# Mutating a nanobody against ribosomal protein eL31

The starting design is a 122-residue nanobody that sits against the strands and loops of its target, large ribosomal subunit protein eL31 from Thermoplasma. All structures and binding outcomes here come from computation, not measurement.

Target sequence: MADETVAQEVIINVPLRDAKASSRKRRADTAVSILRNFVSKKMKIDKGKIWIDPKVSEKIWERGREHIPSKMSVKVIKLEEGTTEIIMP

Starting nanobody: QVQLVESGGGSVQAGGSLRLSCAASGSSISDYIVGWYRQAPGKQRELVAAIFDARQIYYADFVKGRFTISRDNAKNTVYLQMNSLKPEDTAVYYCKARRLVRGPSLRYDAYWGQGTQVTVSS

Backbone model:
């Protein structure tokens, strides 16, 4: 077992309103994609190296997949190994 | 505690295929991020592919669609299917498993296998 180290940690606010342009069945999946893309752009991170905690996804669809929030606060954790996590603050 | 054992390595000619397995014991790794890394002589260990769940999969650019990572939670095993192998793919391949960092901790634990040799001859 080896220890790994957090390199950077920040809380950001992510607008999700553009997900409403998607069909009702796809709004939650679109919102997750918007979240990933926004974090990737804002923090200059390869979006393929971002892991999203299921608790974040659950928060997005907690009112059903068609009633997503217009914005959301998340904690972004960059690891020294080069991958990044998105979790609830 | 998790123990990881890699298998499936070996020697193949360029253009050939191999399937690597990372079998976990001790605990389920169904909620772990599992990655394949490789290290060639004189080089740093580099990430090849990783899987968290069916929708969250990463491949390094050098993979170029040649490798596929997958998970079988019933067997507590993660696979790396390697097709169209090149001499440049020659390395020891390691499996790594870890959970998300969810607390205020600045550190997290990861488990590594001991590696399996892949040799691709021209």
């Amino acid at each position: 077992m080896a220890d790994e180290t957090v390199a950077q940690e920040v809380i950001i606010n992510v607008p999700l309103r553009d997900a409403k342009a998607s069909s009702r069945k796809r709004r939650a999946d679109t919102a997750v994609s918007i979240l990933r893309n926004f974090v990737s752009k804002k923090m200059k991170i390869d979006k393929g190296k971002i892991w999203i905690d299921p608790k974040v996804s659950e928060k997005i669809w907690e009112r059903g997949r068609e009633h997503i929030p217009s914005k959301m606060s998340v904690k972004v954790i960059k690891l020294e190994e080069g991958t990044t996590e998105i979790i609830m603050p | 505690q998790v123990q990881l054992v890699e298998s499936g390595g070996g020697s193949v000619q360029a253009g050939g295929s191999l399937r690597l397995s990372c079998a976990a014991s001790g605990s389920s790794i169904s909620d772990y991020i599992v990655g394949w890394y490789r290290q060639a002589p004189g080089k740093q260990r580099e990430l090849v592919a990783a899987i968290f769940d069916a929708r969250q999969i990463y491949y390094a650019d050098f993979v170029k669609g040649r490798f596929t990572i997958s998970r079988d939670n019933a067997k507590n095993t993660v696979y790396l299917q390697m097709n169209s192998l090149k001499p440049e793919d020659t390395a020891v391949y390691y499996c790594k498993a870890r959970r998300l960092v969810r607390g205020p901790s600045l550190r997290y634990d990861a488990y590594w296998g001991q590696g399996t040799q892949v040799t691709v001859s021209s």

Numbering runs sequentially along each chain, without an antibody scheme. The binder's CDR1 and CDR2 loops gather around target Trp51. Its CDR3 follows the target's N-terminus and brings positive side chains to acidic residues, including target Glu4, Glu81 and Glu85.

Mutated residues always belong to the binder. Each trial builds on the best design so far and is compared with it.

## Trial 1: Tyr58Phe, Lys96Arg, Tyr108Arg

Q: Tyr58 rests on target Gly48, Lys49 and Trp51. Lys96 forms salt bridges with target Glu4 and Glu81, and Tyr108 contacts Glu4 and Leu79. Is this variant a predicted improvement?

A: No, a step backward. Phe58 loses Gly48, Arg96 loses Glu81, and Arg108 gives up the tyrosine's packing and backbone hydrogen bond. Any of these losses could be responsible.

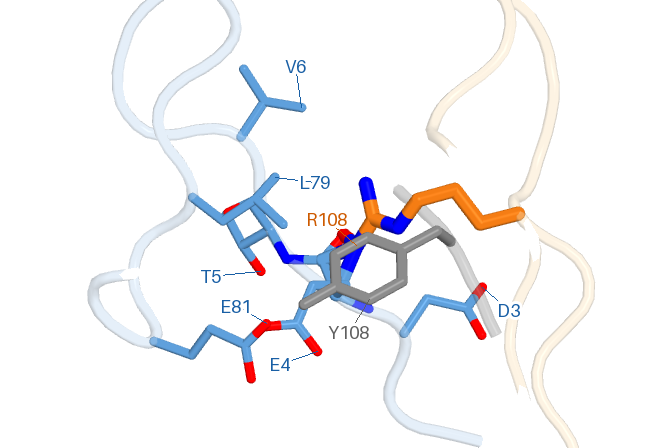
Tyr108Arg near target Glu4 and Leu79, with the old side chain gray, the new one orange and target residues blue. The close-ups each come from a single predicted structure, whose polar contacts are dashed; the text counts only contacts that most of the models share.

## Trial 2: Arg98Lys, Leu106Trp

Q: Arg98 bridges to target Glu81 and Glu85 and hydrogen-bonds to Thr83, while Leu106 skims Glu4, Thr5 and Val6. Do the mutations help or harm predicted binding?

A: They harm it. Trp106 reaches target Glu9, Ile77 and Ile87, but Lys98 loses Glu85. Lysine may span the glutamates less well, though the tryptophan could also be at fault.

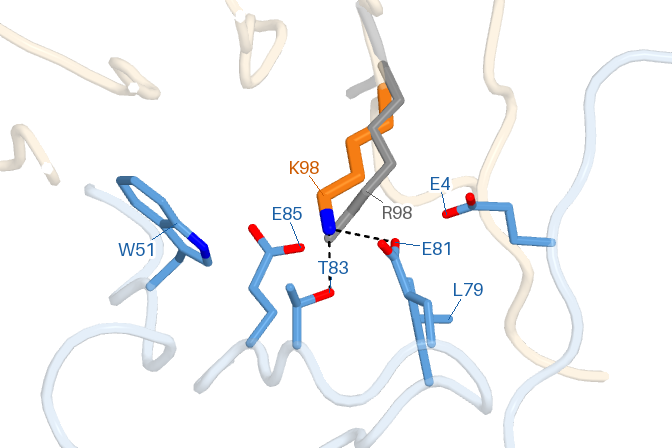
Arg98Lys beside target Glu81, Thr83 and Glu85.

## Trial 3: Val101Arg, Ala110Ile

Q: Val101 touches target Glu85 and bonds to it through its backbone. Ala110 pairs backbones with target Ala2. Does the modelled fit improve?

A: No, predicted binding is about unchanged, and neither mutation is kept. Arg101 retains the backbone bond and bridges to target Glu9, but approaches positive Lys75. Ile110 trades the Ala2 bond for contact with Glu4. Gains and costs may cancel.

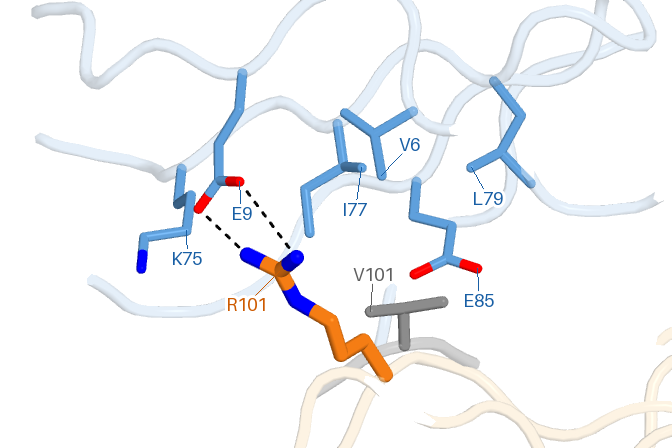
Val101Arg among target Glu9, Lys75 and Glu85.

## Trial 4: Ala50Ser, Arg107Tyr, Ala110Ser

Q: Ala50 touches target Trp51, Arg107 bridges to Asp3, and Ala110 bonds to Ala2. Is the variant predicted to be affinity-enhancing, affinity-reducing or neutral?

A: Affinity-reducing. Ser50 still meets Trp51, and Ser110 swaps Ala2 for a hydrogen bond to target Glu4. Tyr107 finds no lasting partner, so the missing charge pair is one plausible cost.

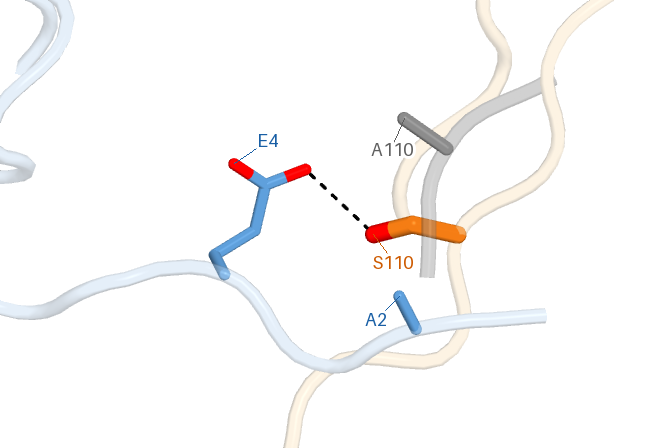
Ala110Ser beside target Ala2 and Glu4.

## Trial 5: Ser105Arg, Leu106Arg

Q: Ser105 makes no stable contact, and Leu106 only brushes target Glu4, Thr5 and Val6. Is the variant expected to beat the best design so far?

A: Yes, it is an improvement, and both mutations carry forward. Arg105 grazes target Val6, Arg106 pairs backbones with it, and binder Tyr108 gains contact with target Thr5. Neither arginine forms a salt bridge, so the benefit may come from better alignment along the N-terminus.

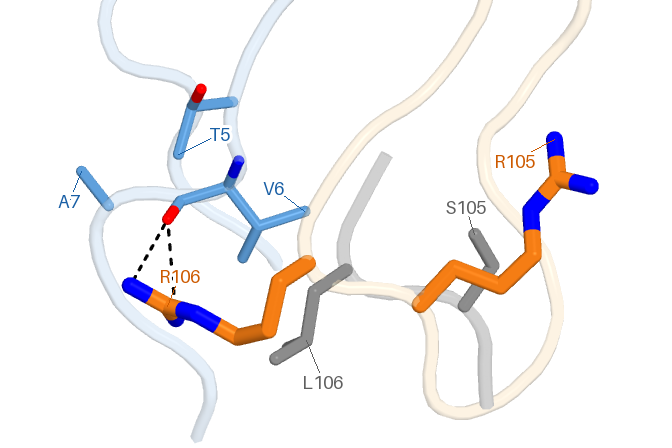
Ser105Arg and Leu106Arg near target Thr5, Val6 and Ala7.

## Trial 6: Leu100Pro, Arg102Pro, Asp109Arg

Q: Leu100 lies against target Asp53 and Glu85. Arg102 bridges to target Asp53, close to positive Lys55. Asp109 touches target Met1, near negative Asp3. Is predicted binding helped or harmed?

A: Harmed. Pro100 moves onto target Trp51, Pro102 loses contact, and Arg109 bridges to Asp3. Removing like-charge pairings is evidently not enough, and this trial cannot separate the mutations' effects.

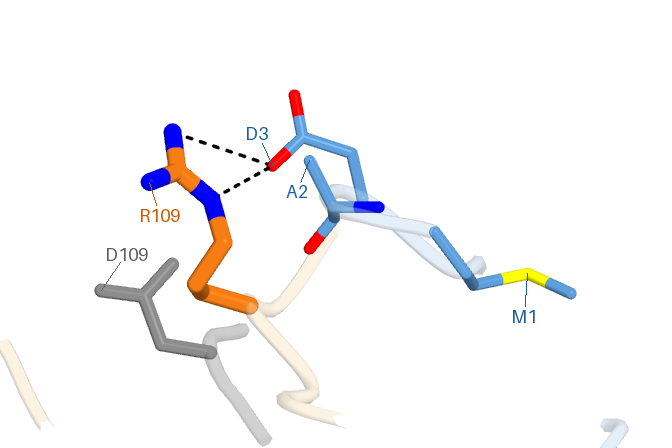
Asp109Arg beside target Met1, Ala2 and Asp3.

## Trial 7: Ala50Tyr

Q: The small Ala50 side chain sits against target Trp51. Does tyrosine improve complementarity in the model?

A: No, predicted binding is far worse. Tyr50 hydrogen-bonds to target Glu81 and touches Thr83, but binder Phe52 loses target Pro54, and binder Leu100 loses target Asp53 and Glu85. The ring probably takes up too much room and displaces its neighbours.

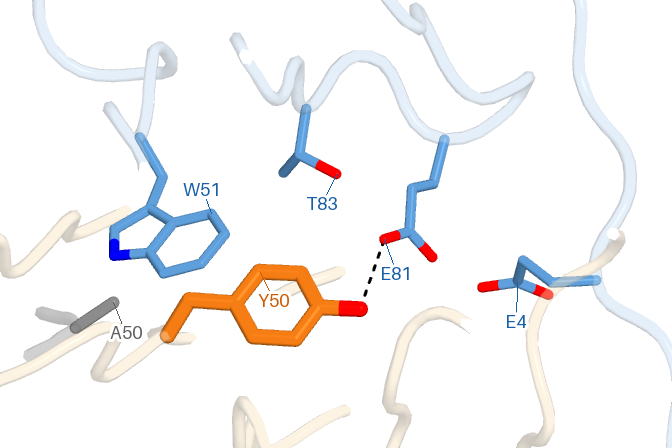
Ala50Tyr among target Trp51, Glu81 and Thr83.

## Trial 8: Arg55Ile, Leu100Pro, Pro104Gly

Q: Arg55 bridges to target Asp29 but lies near Arg65. Leu100 touches target Asp53 and Glu85, and Pro104 has no regular partner. How would you classify the predicted effect on affinity?

A: Affinity-enhancing, and all three are kept. Ile55 makes no lasting contact, Pro100 rests on target Trp51, and the Gly104 backbone bonds to Glu9. Binder Asp53 also gains a hydrogen bond to Trp51. Pro100 made the same contact in trial 6, so its companions seem to matter.

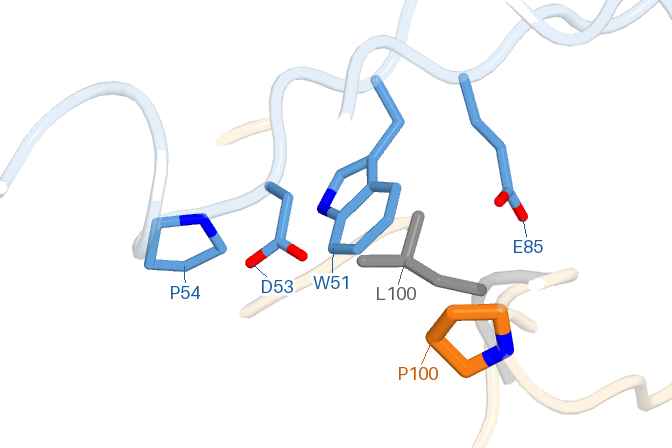
Leu100Pro near target Trp51, Asp53 and Glu85.

## Trial 9: Arg98Leu, Ala110Arg

Q: Arg98 engages target Leu79, Glu81, Thr83 and Glu85. Ala110 bonds to target Ala2 and touches Glu4. Is this a predicted improvement?

A: No, a large step backward. The model cannot place the binder reliably, so there are no new contacts to interpret. Leucine cannot make polar bonds to the glutamates, and arginine may crowd position 110.

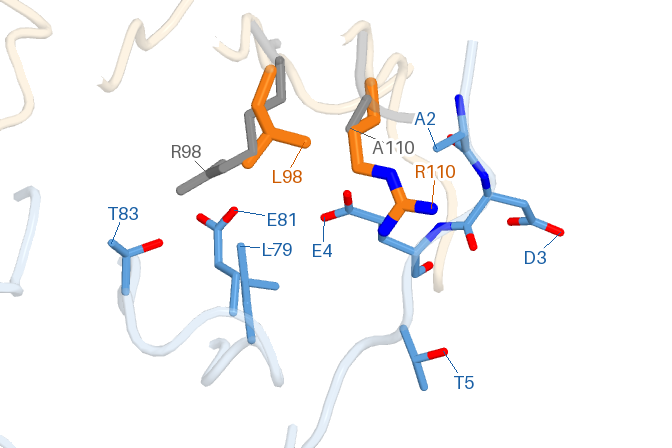
Arg98Leu and Ala110Arg laid onto the earlier design's pose, near target Ala2, Glu4 and Glu81.

## Trial 10: Arg98His

Q: Arg98 lies against target Leu79, hydrogen-bonds to Thr83 and bridges to Glu81 and Glu85. Does histidine help or harm predicted binding?

A: Neither, really, and arginine stays. His98 keeps Leu79 and hydrogen-bonds to Glu85, while binder Ile33 and Val101 gain contact with that glutamate. These contacts may compensate for the salt bridges, which appear dispensable in this setting.

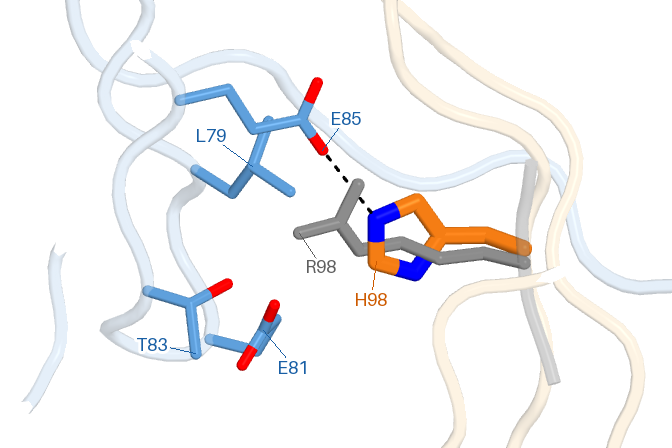
Arg98His beside target Leu79, Glu81 and Glu85.

## Trial 11: Tyr58Leu, Lys96Gly, Arg99Lys

Q: Tyr58 covers target Gly48 and Lys49, Lys96 bridges to Glu4 and Glu81, and Arg99 grazes Glu85. Does the computed fit improve?

A: No, predicted binding is much worse. Leu58 keeps the tyrosine's partners and Lys99 still grazes Glu85, but Gly96 loses its salt bridges. That is the likeliest cost, although binder Gln56 also lets go of target Arg36.

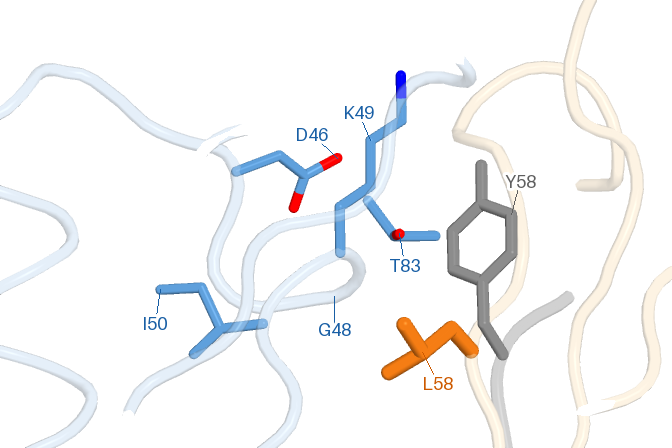
Tyr58Leu beside target Gly48, Lys49 and Ile50.

## Trial 12: Tyr108His

Q: Tyr108 lies against target Glu4, Thr5 and Leu79, bonding to Glu4 through both backbone and side chain. Is histidine expected to enhance affinity, reduce it or be neutral?

A: It reduces predicted affinity. Only the backbone pairing survives. The smaller, more polar ring probably cannot cover this surface as tyrosine does, consistent with the packing arginine lost in trial 1.

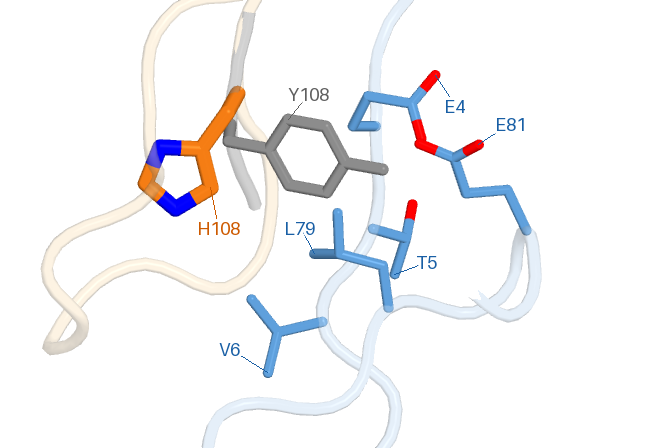
Tyr108His near target Glu4, Thr5 and Leu79.

## Trial 13: Arg102Pro

Q: Arg102 forms a salt bridge with target Asp53. Is proline predicted to improve on the best design so far?

A: Yes, and it carries forward. Pro102 merely brushes target Ile77, and binder Tyr37 loses its bond to target Glu81, so contacts do not explain the gain. Proline may stiffen CDR3 in a useful shape. This makes Asp109Arg the main suspect in trial 6, though the background differs.

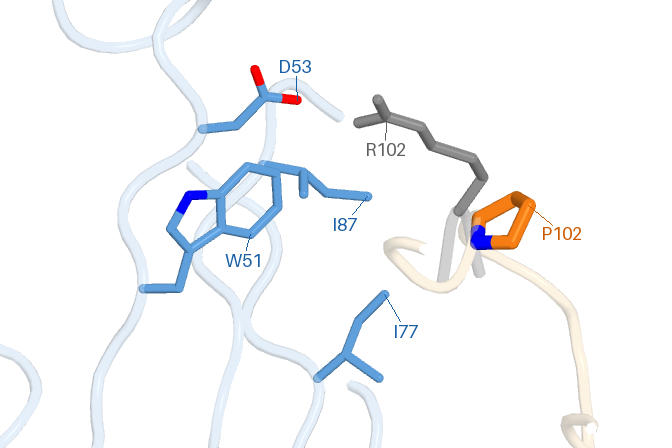
Arg102Pro near target Asp53 and Ile77.

## Trial 14: Val101Pro

Q: Val101 touches target Leu79 and makes a backbone hydrogen bond to Glu85. Does proline help or harm modelled binding?

A: It harms it greatly. Pro101 holds neither contact. Proline has no backbone NH to donate, which probably explains the lost bond; the arginine of trial 3 preserved it. Three consecutive prolines may also distort the loop.

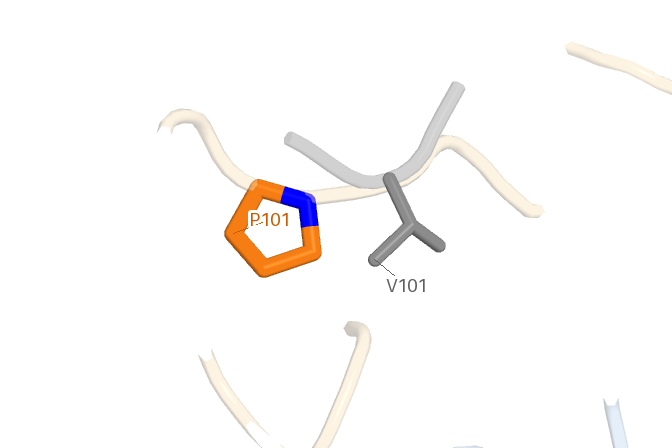
Val101Pro with the old binder laid onto the new pose, where no target residue is close enough to draw.

## Trial 15: Asp53Gly

Q: The binder's Asp53 hydrogen-bonds to target Trp51. Does glycine improve the predicted fit?

A: No, computed binding worsens sharply. Gly53 hardly reaches Trp51, and binder Gln56 loses its bond to target Arg36 and its packing against Ile52. The aspartate probably both anchors the tryptophan and steadies CDR2.

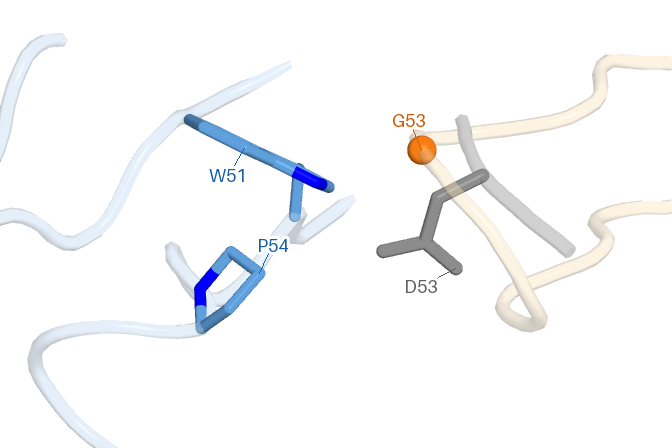
Asp53Gly near target Trp51 and Pro54.

## Trial 16: Arg98His, Ala110Ile

Q: Arg98 engages target Leu79, Glu81, Thr83 and Glu85, while Ala110 contacts Ala2 and Glu4. Is the pair predicted to be affinity-enhancing, affinity-reducing or neutral?

A: Strongly affinity-reducing, with no trustworthy placement of the binder. Each mutation appeared in a neutral trial on an earlier design. Weakening two anchoring points together may be too much, or the reshaped CDR3 may be less forgiving.

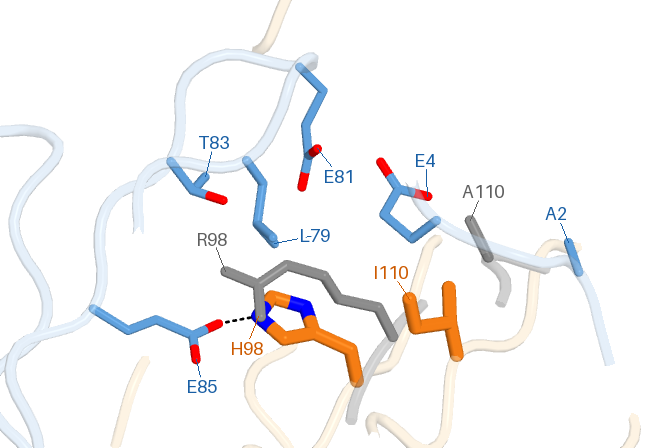
Arg98His and Ala110Ile with target Ala2, Glu4, Glu81 and Glu85.

## Trial 17: Gln56Leu, Asp109Arg

Q: Gln56 hydrogen-bonds to target Arg36 and the Ile52 backbone, and touches Trp51. Asp109 rests on target Met1 near Asp3. Is the variant a predicted improvement?

A: No, a step backward. Leu56 cannot make glutamine's side-chain hydrogen bonds. Arg109 bridges to Asp3, but binder Arg107 loses its own bridge there, so the charge reversal may only exchange partners.

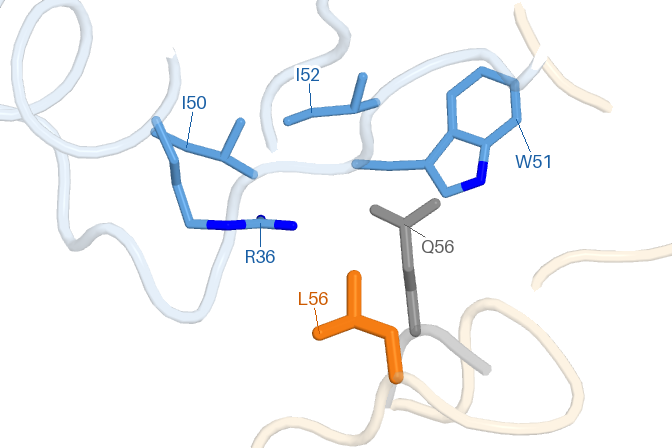
Gln56Leu near target Arg36, Trp51 and Ile52.

## Trial 18: Phe52Leu, Arg107Thr

Q: Phe52 lies against target Lys49, Trp51 and Thr83, and Arg107 bridges to Asp3. Do the mutations help or harm predicted binding?

A: They harm it badly. Leu52 retains only Trp51, and Thr107 loses the salt bridge, just skimming target Glu4, Thr5 and Val6. Reduced aromatic coverage and lost charge could both contribute.

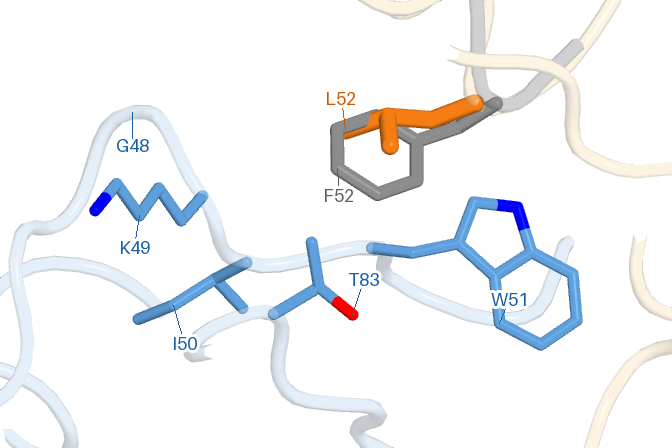
Phe52Leu beside target Lys49, Trp51 and Thr83.

## The resulting design

The best design overall comes from trial 13 and carries Arg55Ile, Leu100Pro, Arg102Pro, Pro104Gly, Ser105Arg and Leu106Arg. It is predicted to bind far better than the starting design, with a confidently modelled interface.

Final sequence: QVQLVESGGGSVQAGGSLRLSCAASGSSISDYIVGWYRQAPGKQRELVAAIFDAIQIYYADFVKGRFTISRDNAKNTVYLQMNSLKPEDTAVYYCKARRPVPGGRRRYDAYWGQGTQVTVSS

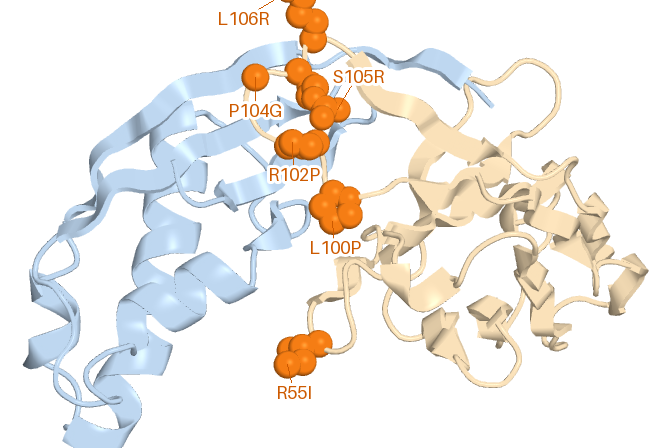
The final complex, with the target pale blue, the binder pale orange and side chains that differ from the start as orange spheres.

## What this target wants

Around target Trp51, the predictions favor a snug cluster of binder Ile33, Phe52 and Pro100, with Asp53 supplying a hydrogen bond. Polar Gln56 ties in target Arg36 and Ile52, and binder position 50 is best kept small.

At target Glu4, Glu81 and Glu85, they favor positive Lys96 and Arg98, although histidine at 98 is tolerated in one setting. Arg107 suits target Asp3, and the large ring of Tyr108 suits Glu4, Thr5 and Leu79.

Backbone bonds run through the rest of CDR3: binder Val101 to target Glu85, Gly104 to Glu9, Arg106 to Val6, Tyr108 to Glu4 and Ala110 to Ala2. Alanine is the safest choice at 110, and proline is favored at 102 despite its minimal contact.

The predictions argue against tyrosine at binder position 50, glycine at 53, proline at 101 and histidine at 108. They also caution against combining individually tolerable mutations untested, or assuming that an extra salt bridge will improve a design.